Target: HigA family addiction module antitoxin from *Thalassospira* (possibly one domain of it): MSMTARKPVSVGEMLVTEFMEPMELIQTALAEAMGVPRKHVNELCNNRRRITAETATVLARVFGNSAEFWINIQARNVLNSRLSSSANA
Starting binder, a nanobody numbered sequentially along the chain shown: QVQLVESGGGLVQAGGSLRLSCAASGNSTLSGILGWYRQTPGSQRELVATILAAGFDSAGNTNYVDSVKGRFTISGDNAKNTVYLQMSSLKPEDTAVYYCNLLMWDFSAGKLTNYWGQGTQVTVSS

A model of the two together, with the target as the first chain:
Amino acid sequence: MSMTARKPVSVGEMLVTEFMEPMELIQTALAEAMGVPRKHVNELCNNRRRITAETATVLARVFGNSAEFWINIQARNVLNSRLSSSANA
Amino acid sequence: QVQLVESGGGLVQAGGSLRLSCAASGNSTLSGILGWYRQTPGSQRELVATILAAGFDSAGNTNYVDSVKGRFTISGDNAKNTVYLQMSSLKPEDTAVYYCNLLMWDFSAGKLTNYWGQGTQVTVSS
Repeated sequence: MSMTARKPVSVGEMLVTEFMEPMELIQTALAEAMGVPRKHVNELCNNRRRITAETATVLARVFGNSAEFWINIQARNVLNSRLSSSANA
Repeated sequence: QVQLVESGGGLVQAGGSLRLSCAASGNSTLSGILGWYRQTPGSQRELVATILAAGFDSAGNTNYVDSVKGRFTISGDNAKNTVYLQMSSLKPEDTAVYYCNLLMWDFSAGKLTNYWGQGTQVTVSS
């Protein structure tokens, strides 16, 4: 199987498909648990907001994983974007 | 490793009340989704109520099956790593084994994982 057939999962994709959907957690409930407006959660789900160390820590508290889990997903996506742009330039 | 232990079940007359407890072992604050399920012989486990661990102090983070709304209340206590089900106005059809469930990140598995208690019997006599 070619590794080039897979892209890194985005923060939004990970959040929605691997956490919120299995937990049946809607955006308003997550926003309340995080102490943020629902708009903030919507932006995270749609990859329109970068996560900060603070946001990663709060996500880790809600889901029981680590802040590093979230930061690393974002970092892989940023690096992949830069490498792809360089290869095309 | 998370272990869940239910308690508080027993025999009660219709119209009565019981409070179920589910204690989670561990040194860290509970996270993820906690819930109560119930099962009668020959049937699948049925959801009763859920609560988001991060929202123990918020009513907006709970869900109930319609048949228990207004009669049962799920709540949690982070200091004790314990979730509760306060059951009131009990009916014979509430008779079942009640199971505590936690859907939480498992660092060894690297994924959200369901944990189940052993169950506690609730019997409601008419």
Structures and outcomes alike were computed, not measured: the effect of each sequence change was inferred from how confidently a structure prediction model placed the two proteins against each other.

## Step 1: Trp105→Gln

The first edit, Trp105→Gln in CDR3, was predicted to be very harmful to binding, so the parent remained the starting design. Trp105 had packed on the target's Phe19, Gly64, Asn65 and Phe69, touching both its helical and loop surfaces. With Gln105 the model could not settle on a placement for the binder, so there are no new contacts to read. The likely reason is that glutamine, smaller and polar, could not replace the broad aromatic surface that had rested against two target phenylalanines.

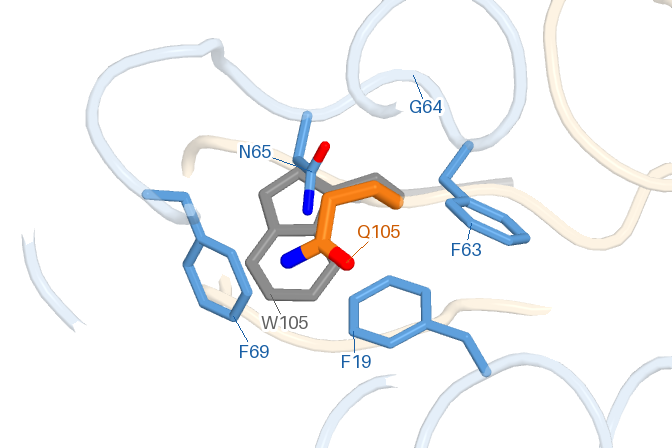
Trp105→Gln laid onto the earlier design's pose, with the old side chain in gray, the new one in orange and the target's Phe19, Phe63, Gly64, Asn65 and Phe69 in blue. In every panel, a dashed line is a polar contact in that particular model; the text counts only contacts that most of the models share.

## Step 2: Leu52→Glu

Leu52→Glu, in CDR2, was predicted to impair binding severely, and the parent was kept. In the parent, Leu52 packed on the target's Leu25, a contact between two greasy side chains. Once glutamate was there, the complex no longer had a trustworthy predicted arrangement. A plausible reading is that a negative charge is a poor partner for a leucine, since burying it against a nonpolar side chain costs it its water.

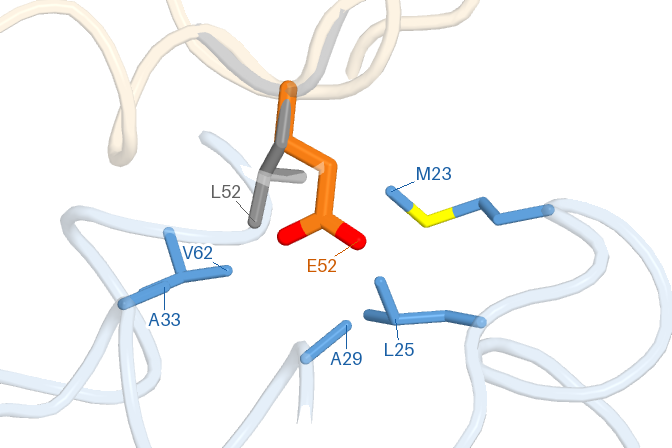
Leu52→Glu laid onto the earlier design's pose, near the target's Met23, Leu25, Ala29, Ala33 and Val62.

## Step 3: Ile33→Leu + Gly55→Ser + Leu103→Lys

This step combined Ile33→Leu in CDR1, Gly55→Ser in CDR2 and Leu103→Lys in CDR3. Predicted affinity was higher, and all three edits were carried into a new parent. The contacts changed little. Leu33 packed on the target's Met23 as Ile33 had, and Lys103 kept Leu103's packing on Pro22 and Met23. Ser55 made only a slight approach to Ala33, where Gly55 had no lasting contact. Lysine could probably hold its place because its long chain is largely hydrocarbon, with the charge at its tip. Which of the three edits brought the gain cannot be told from this step.

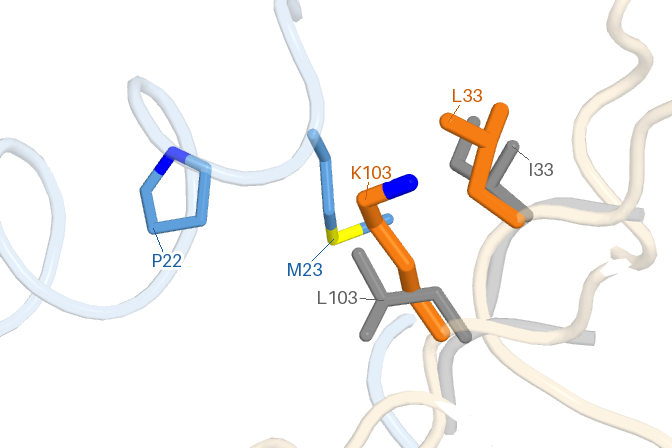
Leu103→Lys and Ile33→Leu beside the target's Pro22 and Met23.

## Step 4: Gly32→Leu + Leu52→Gln + Trp105→Leu

Three edits were made to the new parent: Gly32→Leu in CDR1, Leu52→Gln in CDR2 and Trp105→Leu in CDR3. Together they were predicted to be very harmful, and none was kept. The parent had a backbone-to-backbone hydrogen bond between Gly32 and the target's Val62, Leu52 packed on Leu25, and Trp105 spread over Phe19, Gly64, Asn65 and Phe69. The triple variant gave no dependable arrangement. Leucine at 105 is greasy but lacks tryptophan's size and aromatic ring, which may have contributed; the step cannot divide the blame among the three.

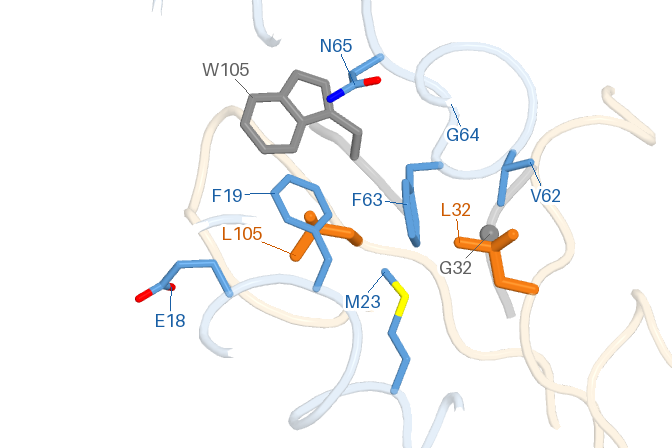
Trp105→Leu and Gly32→Leu, with the target's Glu18, Phe19, Met23, Val62, Phe63, Gly64 and Asn65.

## Step 5: Gly32→Phe + Ser55→Val + Lys103→Trp

Gly32→Phe, Ser55→Val and Lys103→Trp were tried together, and predicted affinity was lower, though the binder still had a readable pose. The parent stood. Trp103 kept the packing on the target's Pro22 and Met23. Phe32, however, no longer showed Gly32's backbone hydrogen bond to Val62 and only brushed Phe63, while Val55 lost Ser55's faint contact with Ala33. Losses also appeared at residues that had not been edited: Leu52 came away from Leu25, and Asn61, a framework residue, lost both its packing on Ala29 and its side-chain hydrogen bond to that residue's backbone. The bulk added at 32 and 103 may have pushed the binder out of register, though the step does not isolate either edit.

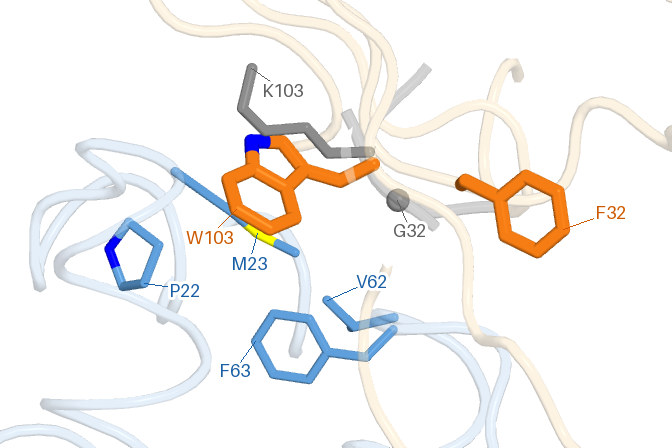
Lys103→Trp and Gly32→Phe, with the target's Pro22, Met23, Val62 and Phe63.

## Step 6: Gly32→Ser + Leu52→Arg + Lys103→Gly

The combination of Gly32→Ser, Leu52→Arg and Lys103→Gly was predicted to impair binding severely, leaving the parent unchanged. At stake were Gly32's backbone hydrogen bond to the target's Val62, Leu52's packing on Leu25 and Lys103's packing on Pro22 and Met23. No reliable pose came back, so the fate of each contact is unknown. Arginine's charge is poorly matched to Leu25, a reasonable suspicion, but three edits at once leave it unproven here.

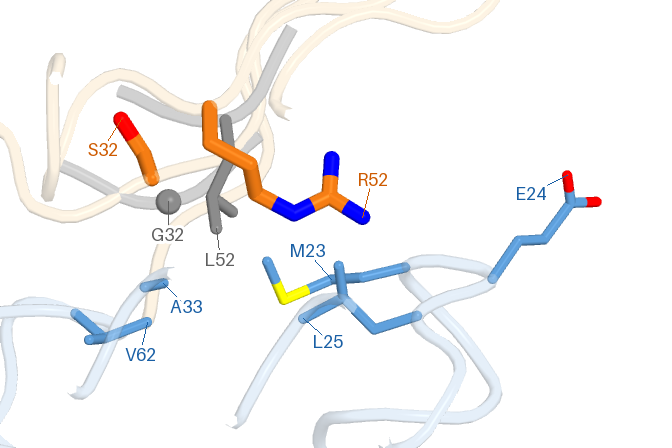
Leu52→Arg and Gly32→Ser laid onto the earlier design's pose, with the target's Met23, Glu24, Leu25, Ala33 and Val62.

## Step 7: Lys103→Gly

Made alone, Lys103→Gly was predicted to be harmful, and Lys103 stayed in the parent. Lys103 had packed on the target's Pro22 and Met23; Gly103 made only glancing contact with Met23 and Phe63, and the whole binder shifted. Leu33 gained packing on Leu25 and Ala33 and took up a backbone hydrogen bond with Val62. In exchange, Gly32 lost its own bond to Val62, Leu52 left Leu25, and Asn61 lost its hydrogen bond to the backbone of Ala29. Glycine has no side chain to pack, which probably loosened this part of CDR3.

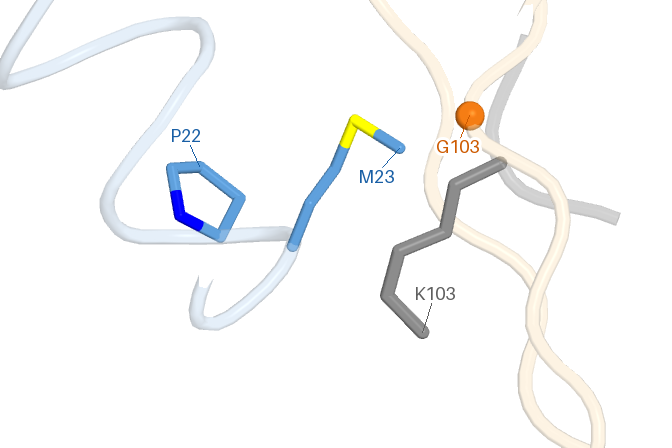
Lys103→Gly beside the target's Pro22 and Met23.

## Step 8: Leu52→Arg

Leu52→Arg, on its own, was predicted to be very harmful; the parent carried on with Leu52. That leucine's contact was its packing on the target's Leu25, and with arginine in its place the model again offered no placement worth trusting. Since glutamate at this position had fared just as badly, the sign of the charge seems not to be the issue. More likely, any charged group is unwelcome against Leu25.

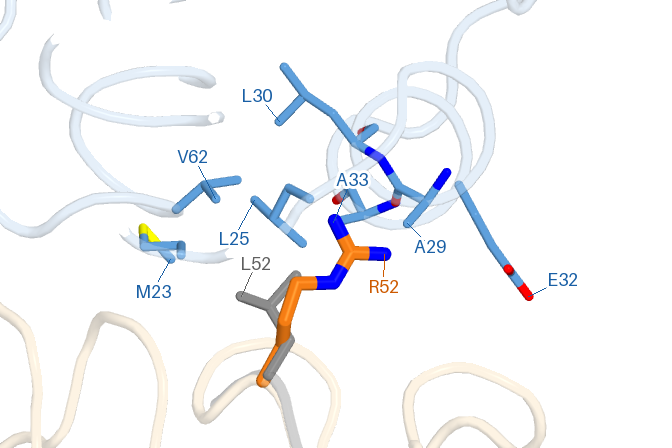
Leu52→Arg laid onto the earlier design's pose, with the target's Met23, Leu25, Ala29, Leu30, Glu32, Ala33 and Val62.

## Step 9: Ser31→Ala

Ser31→Ala, in CDR1, was predicted to improve binding, and Ala31 joined the parent. The side chain lost its hydroxyl and little else. Before and after, residue 31 sat at the edge of the interface, lightly touching the target's Arg61, Val62, Phe63 and Gly64. The contacts therefore do not explain the gain. They show only that the serine hydroxyl was not needed for any listed interaction.

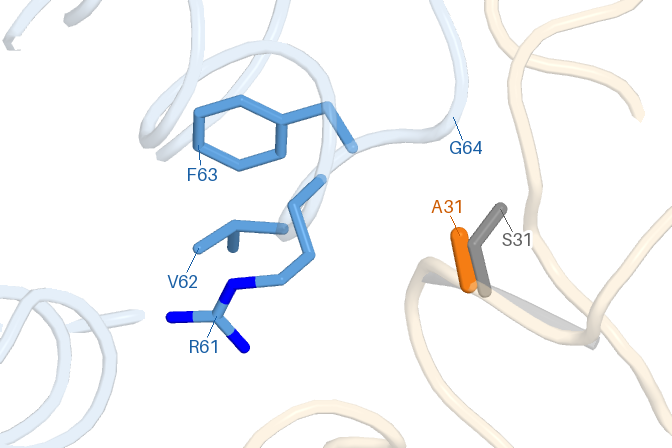
Ser31→Ala near the target's Arg61, Val62, Phe63 and Gly64.

## Step 10: Gly32→Leu + Ser55→Arg + Leu112→Val

Gly32→Leu, Ser55→Arg and Leu112→Val, the last in CDR3, were tested together. Predicted affinity was much lower, and the parent kept its own residues. Val112 still packed on the target's Phe19, Pro22 and Met23, just as Leu112 had. Leu32 packed on Phe63 but lost Gly32's backbone hydrogen bond to Val62, and Arg55 found no stable partner. The pose moved: Leu52 gained packing on Ala33, while Trp105 lost its packing on Gly64 and its backbone hydrogen bond with Phe63. A bulky side chain at 32 may have helped displace the loops, but the other two edits cannot be ruled out.

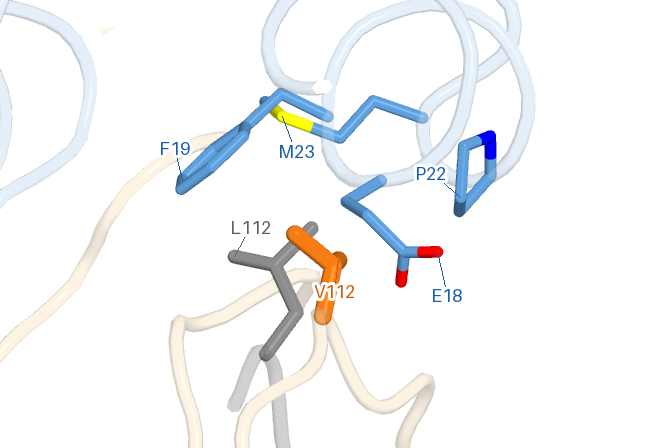
Leu112→Val with the target's Glu18, Phe19, Pro22 and Met23.

## Step 11: Ser55→Ala + Ser58→Thr + Leu112→Arg

This step joined Ser55→Ala and Ser58→Thr in CDR2 to Leu112→Arg in CDR3. It was predicted to be very harmful, and nothing was carried forward. In the parent, Ser55 touched the target's Ala33 only lightly and Ser58 had no lasting contact, whereas Leu112 packed on Phe19, Pro22 and Met23. The variant yielded no credible pose. Arg112 is the likeliest culprit, because it put a charge into a nonpolar cluster, but that remains an inference from a combined change.

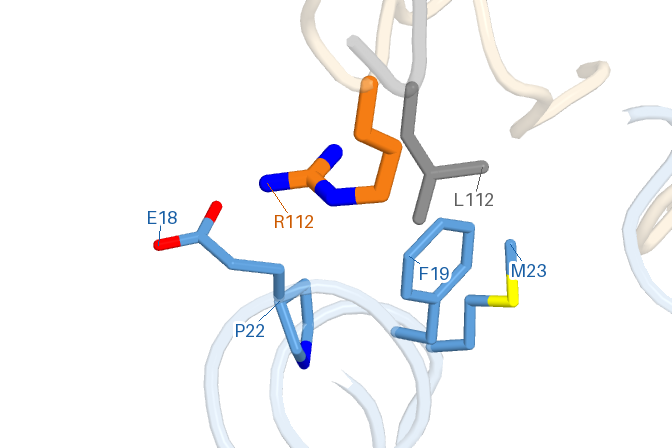
Leu112→Arg with the target's Glu18, Phe19, Pro22 and Met23.

## Step 12: Gly32→Leu + Ser58→Arg + Phe107→Glu

With Gly32→Leu, Ser58→Arg and Phe107→Glu combined, binding was predicted to be severely impaired, and the parent was retained. Two of the newcomers did make contacts. Leu32 packed on the target's Met23 and Phe63, and Arg58's side chain formed a hydrogen bond to the backbone of Glu32. Against that, Gly32's backbone bond to Val62 disappeared, and Glu107 lost Phe107's packing on Asn65. The pose also shifted, costing Leu52 its contact with Leu25, Ala54 its packing on Val62, and Asn61 its packing on Ala29. The new contacts apparently did not make up for those losses.

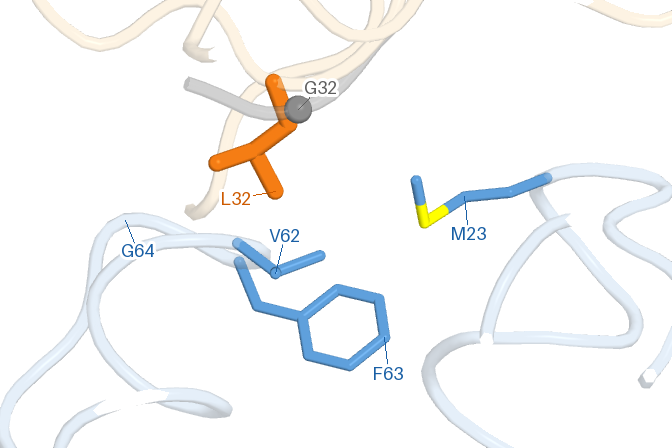
Gly32→Leu with the target's Met23, Val62, Phe63 and Gly64.

## Step 13: Ser55→Phe

Ser55→Phe, a single edit in CDR2, was predicted to be harmful, and Ser55 remained. Locally it looked like a gain: serine had hardly reached the target's Ala33, while Phe55 packed on both Glu32 and Ala33. Yet Ala54 next door lost its packing on Val62, and Asn61 lost its hydrogen bond to the backbone of Ala29. Phenylalanine's size probably forced this part of the binder away from its better contacts.

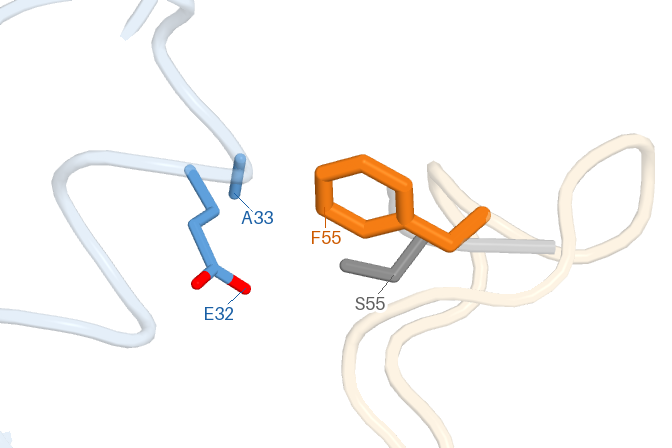
Ser55→Phe with the target's Glu32 and Ala33.

## Step 14: Ser55→Arg + Ser58→His + Trp105→Thr

Ser55→Arg, Ser58→His and Trp105→Thr together were predicted to be very harmful, so the parent was unaltered. Trp105 was by far the most engaged of the three, packing on the target's Phe19, Gly64, Asn65 and Phe69 and sharing a backbone hydrogen bond with Phe63. The variant left the model without a convincing pose. Threonine is small and has no aromatic ring, so loss of the tryptophan surface is a likely cause, though the CDR2 edits may have added to it.

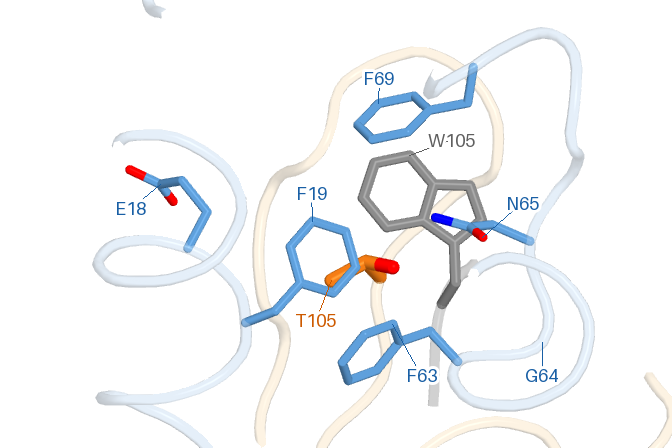
Trp105→Thr with the target's Glu18, Phe19, Phe63, Gly64, Asn65 and Phe69.

## Step 15: Ala31→Tyr

Ala31→Tyr returned to the CDR1 position edited earlier. It was predicted to impair binding, and Ala31 was kept. Tyr31 packed on the target's Arg61 and Gly64, where Ala31 had only skimmed Arg61, Val62, Phe63 and Gly64. No other contact was recorded as lost, so the contacts alone do not account for the drop. Tyrosine's bulk may simply have fitted poorly at this edge.

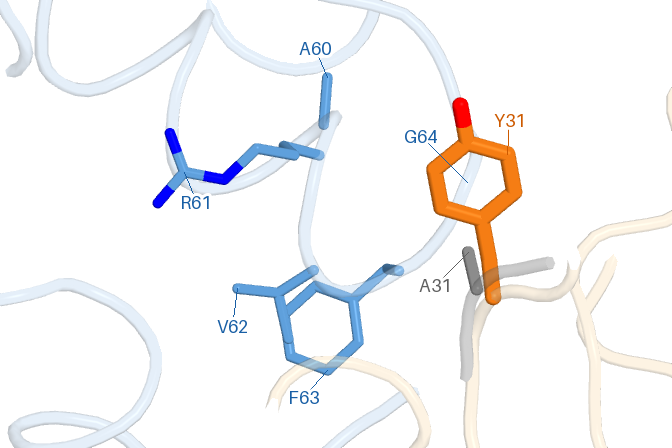
Ala31→Tyr with the target's Ala60, Arg61, Val62, Phe63 and Gly64.

## Step 16: Leu33→Glu + Met104→Val + Phe107→Met

Leu33→Glu in CDR1 was combined with Met104→Val and Phe107→Met in CDR3. Predicted affinity was much lower, and all three edits were dropped. On paper the interface looked nearly intact: Glu33 still packed on the target's Met23, Met107 still packed on Asn65, and Val104 lightly touched Gly64 as well as Phe63. A contact can persist while its quality declines, and a charged glutamate against Met23 is a plausible example. The combined step cannot confirm it.

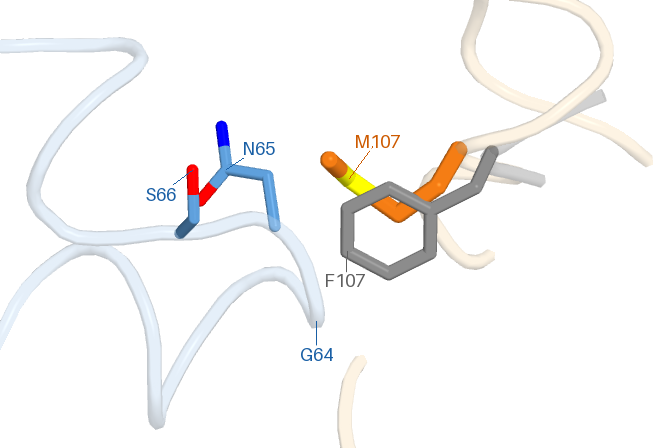
Phe107→Met with the target's Gly64, Asn65 and Ser66.

## Step 17: Leu112→Phe

Leu112→Phe, made alone, was predicted to be very harmful, and the parent held on to its leucine. Phe112 kept packing on the target's Phe19 and Met23 and added Phe63, but gave up Pro22. Trp105, meanwhile, lost its backbone hydrogen bond with Phe63. Both side chains are nonpolar, so the problem was probably size: the larger ring seems to have disturbed its surroundings in CDR3.

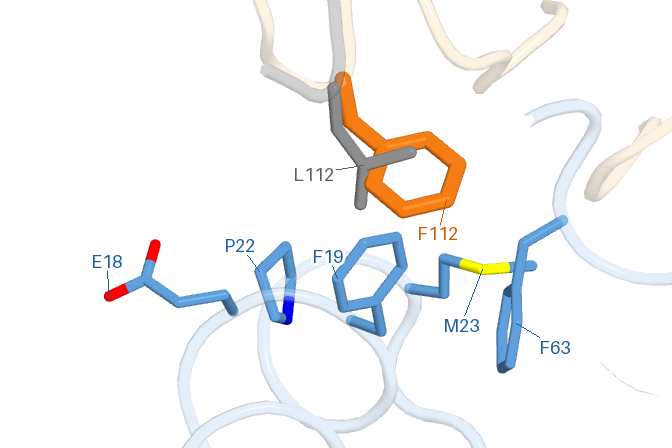
Leu112→Phe with the target's Glu18, Phe19, Pro22, Met23 and Phe63.

## Step 18: Gly32→Tyr + Leu33→Tyr + Ala54→Ser

Gly32→Tyr and Leu33→Tyr in CDR1, with Ala54→Ser in CDR2, were predicted to impair binding severely, and the parent stayed in place. There, Gly32 had its backbone hydrogen bond to the target's Val62, Leu33 packed on Met23, and Ala54 packed on Val62. The variant had no pose firm enough to interpret. Two bulky tyrosines side by side may have been too much for a closely packed spot, but no single edit can be held responsible.

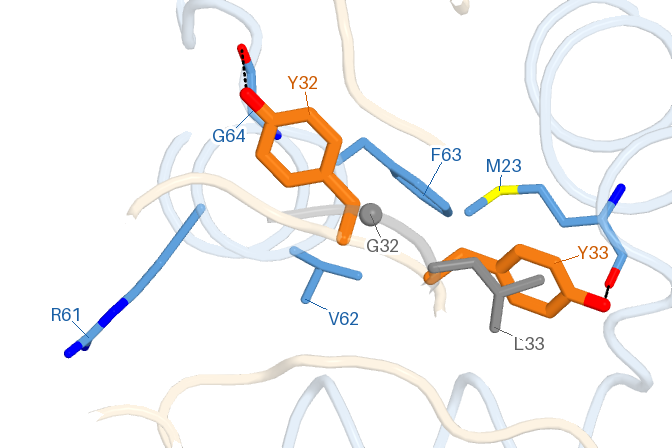
Gly32→Tyr and Leu33→Tyr with the target's Met23, Arg61, Val62, Phe63 and Gly64.

## The best design

The best design was the parent from step 9, which carries Ser31→Ala, Ile33→Leu, Gly55→Ser and Leu103→Lys. Its predicted affinity was far higher than the starting design's, and its modelled interface was held with moderate confidence.

Final design: QVQLVESGGGLVQAGGSLRLSCAASGNSTLAGLLGWYRQTPGSQRELVATILAASFDSAGNTNYVDSVKGRFTISGDNAKNTVYLQMSSLKPEDTAVYYCNLKMWDFSAGKLTNYWGQGTQVTVSS

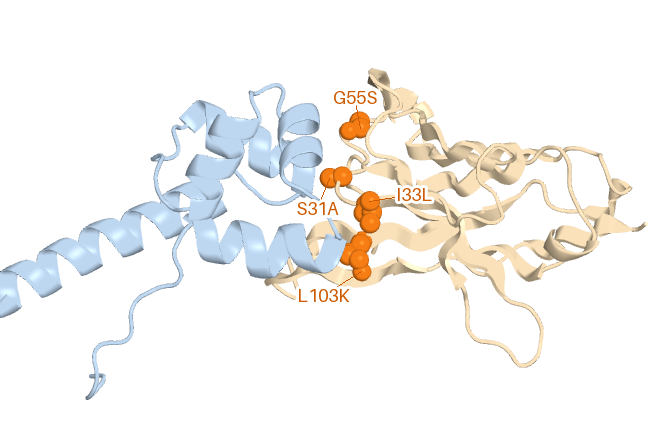
The whole final complex, with the target in pale blue, the binder in pale orange and the side chains that differ from the start as orange spheres.

## What this target wants from a binder

The predictions favor a mostly nonpolar binder surface against the target's Phe19, Pro22, Met23, Leu25, Val62 and Phe69, supported by a few backbone hydrogen bonds.

Position 105 calls for a large aromatic side chain. Tryptophan was the only residue that worked there; glutamine failed alone, and leucine and threonine failed in combinations. Position 52 needs a greasy side chain against Leu25, since either charge was very harmful by itself. Position 112 favors leucine: phenylalanine failed alone, while valine and arginine failed only alongside other edits.

At 103, a side chain that can lie on Pro22 and Met23 is favored. Lysine was predicted to do better than glycine in a direct comparison, but its advantage over leucine was never isolated. Leucine suits 33, with the same caution, and glutamate and tyrosine there appeared only in failed combinations. Phe107, packed on Asn65, also looks worth keeping, although its replacements were never tested alone.

Small residues are favored where the binder passes close to the target. Alanine at 31 was predicted to beat both serine and tyrosine. Serine at 55 was better than phenylalanine. Glycine at 32 accompanies a backbone hydrogen bond to Val62, and every variant with a larger residue there did worse, though always with other edits present.

The main things to avoid are charge against the nonpolar helix surface and extra bulk near the loops. New contacts are no guarantee: Phe55, Tyr31 and Phe112 each gained packing, yet each was predicted to weaken binding.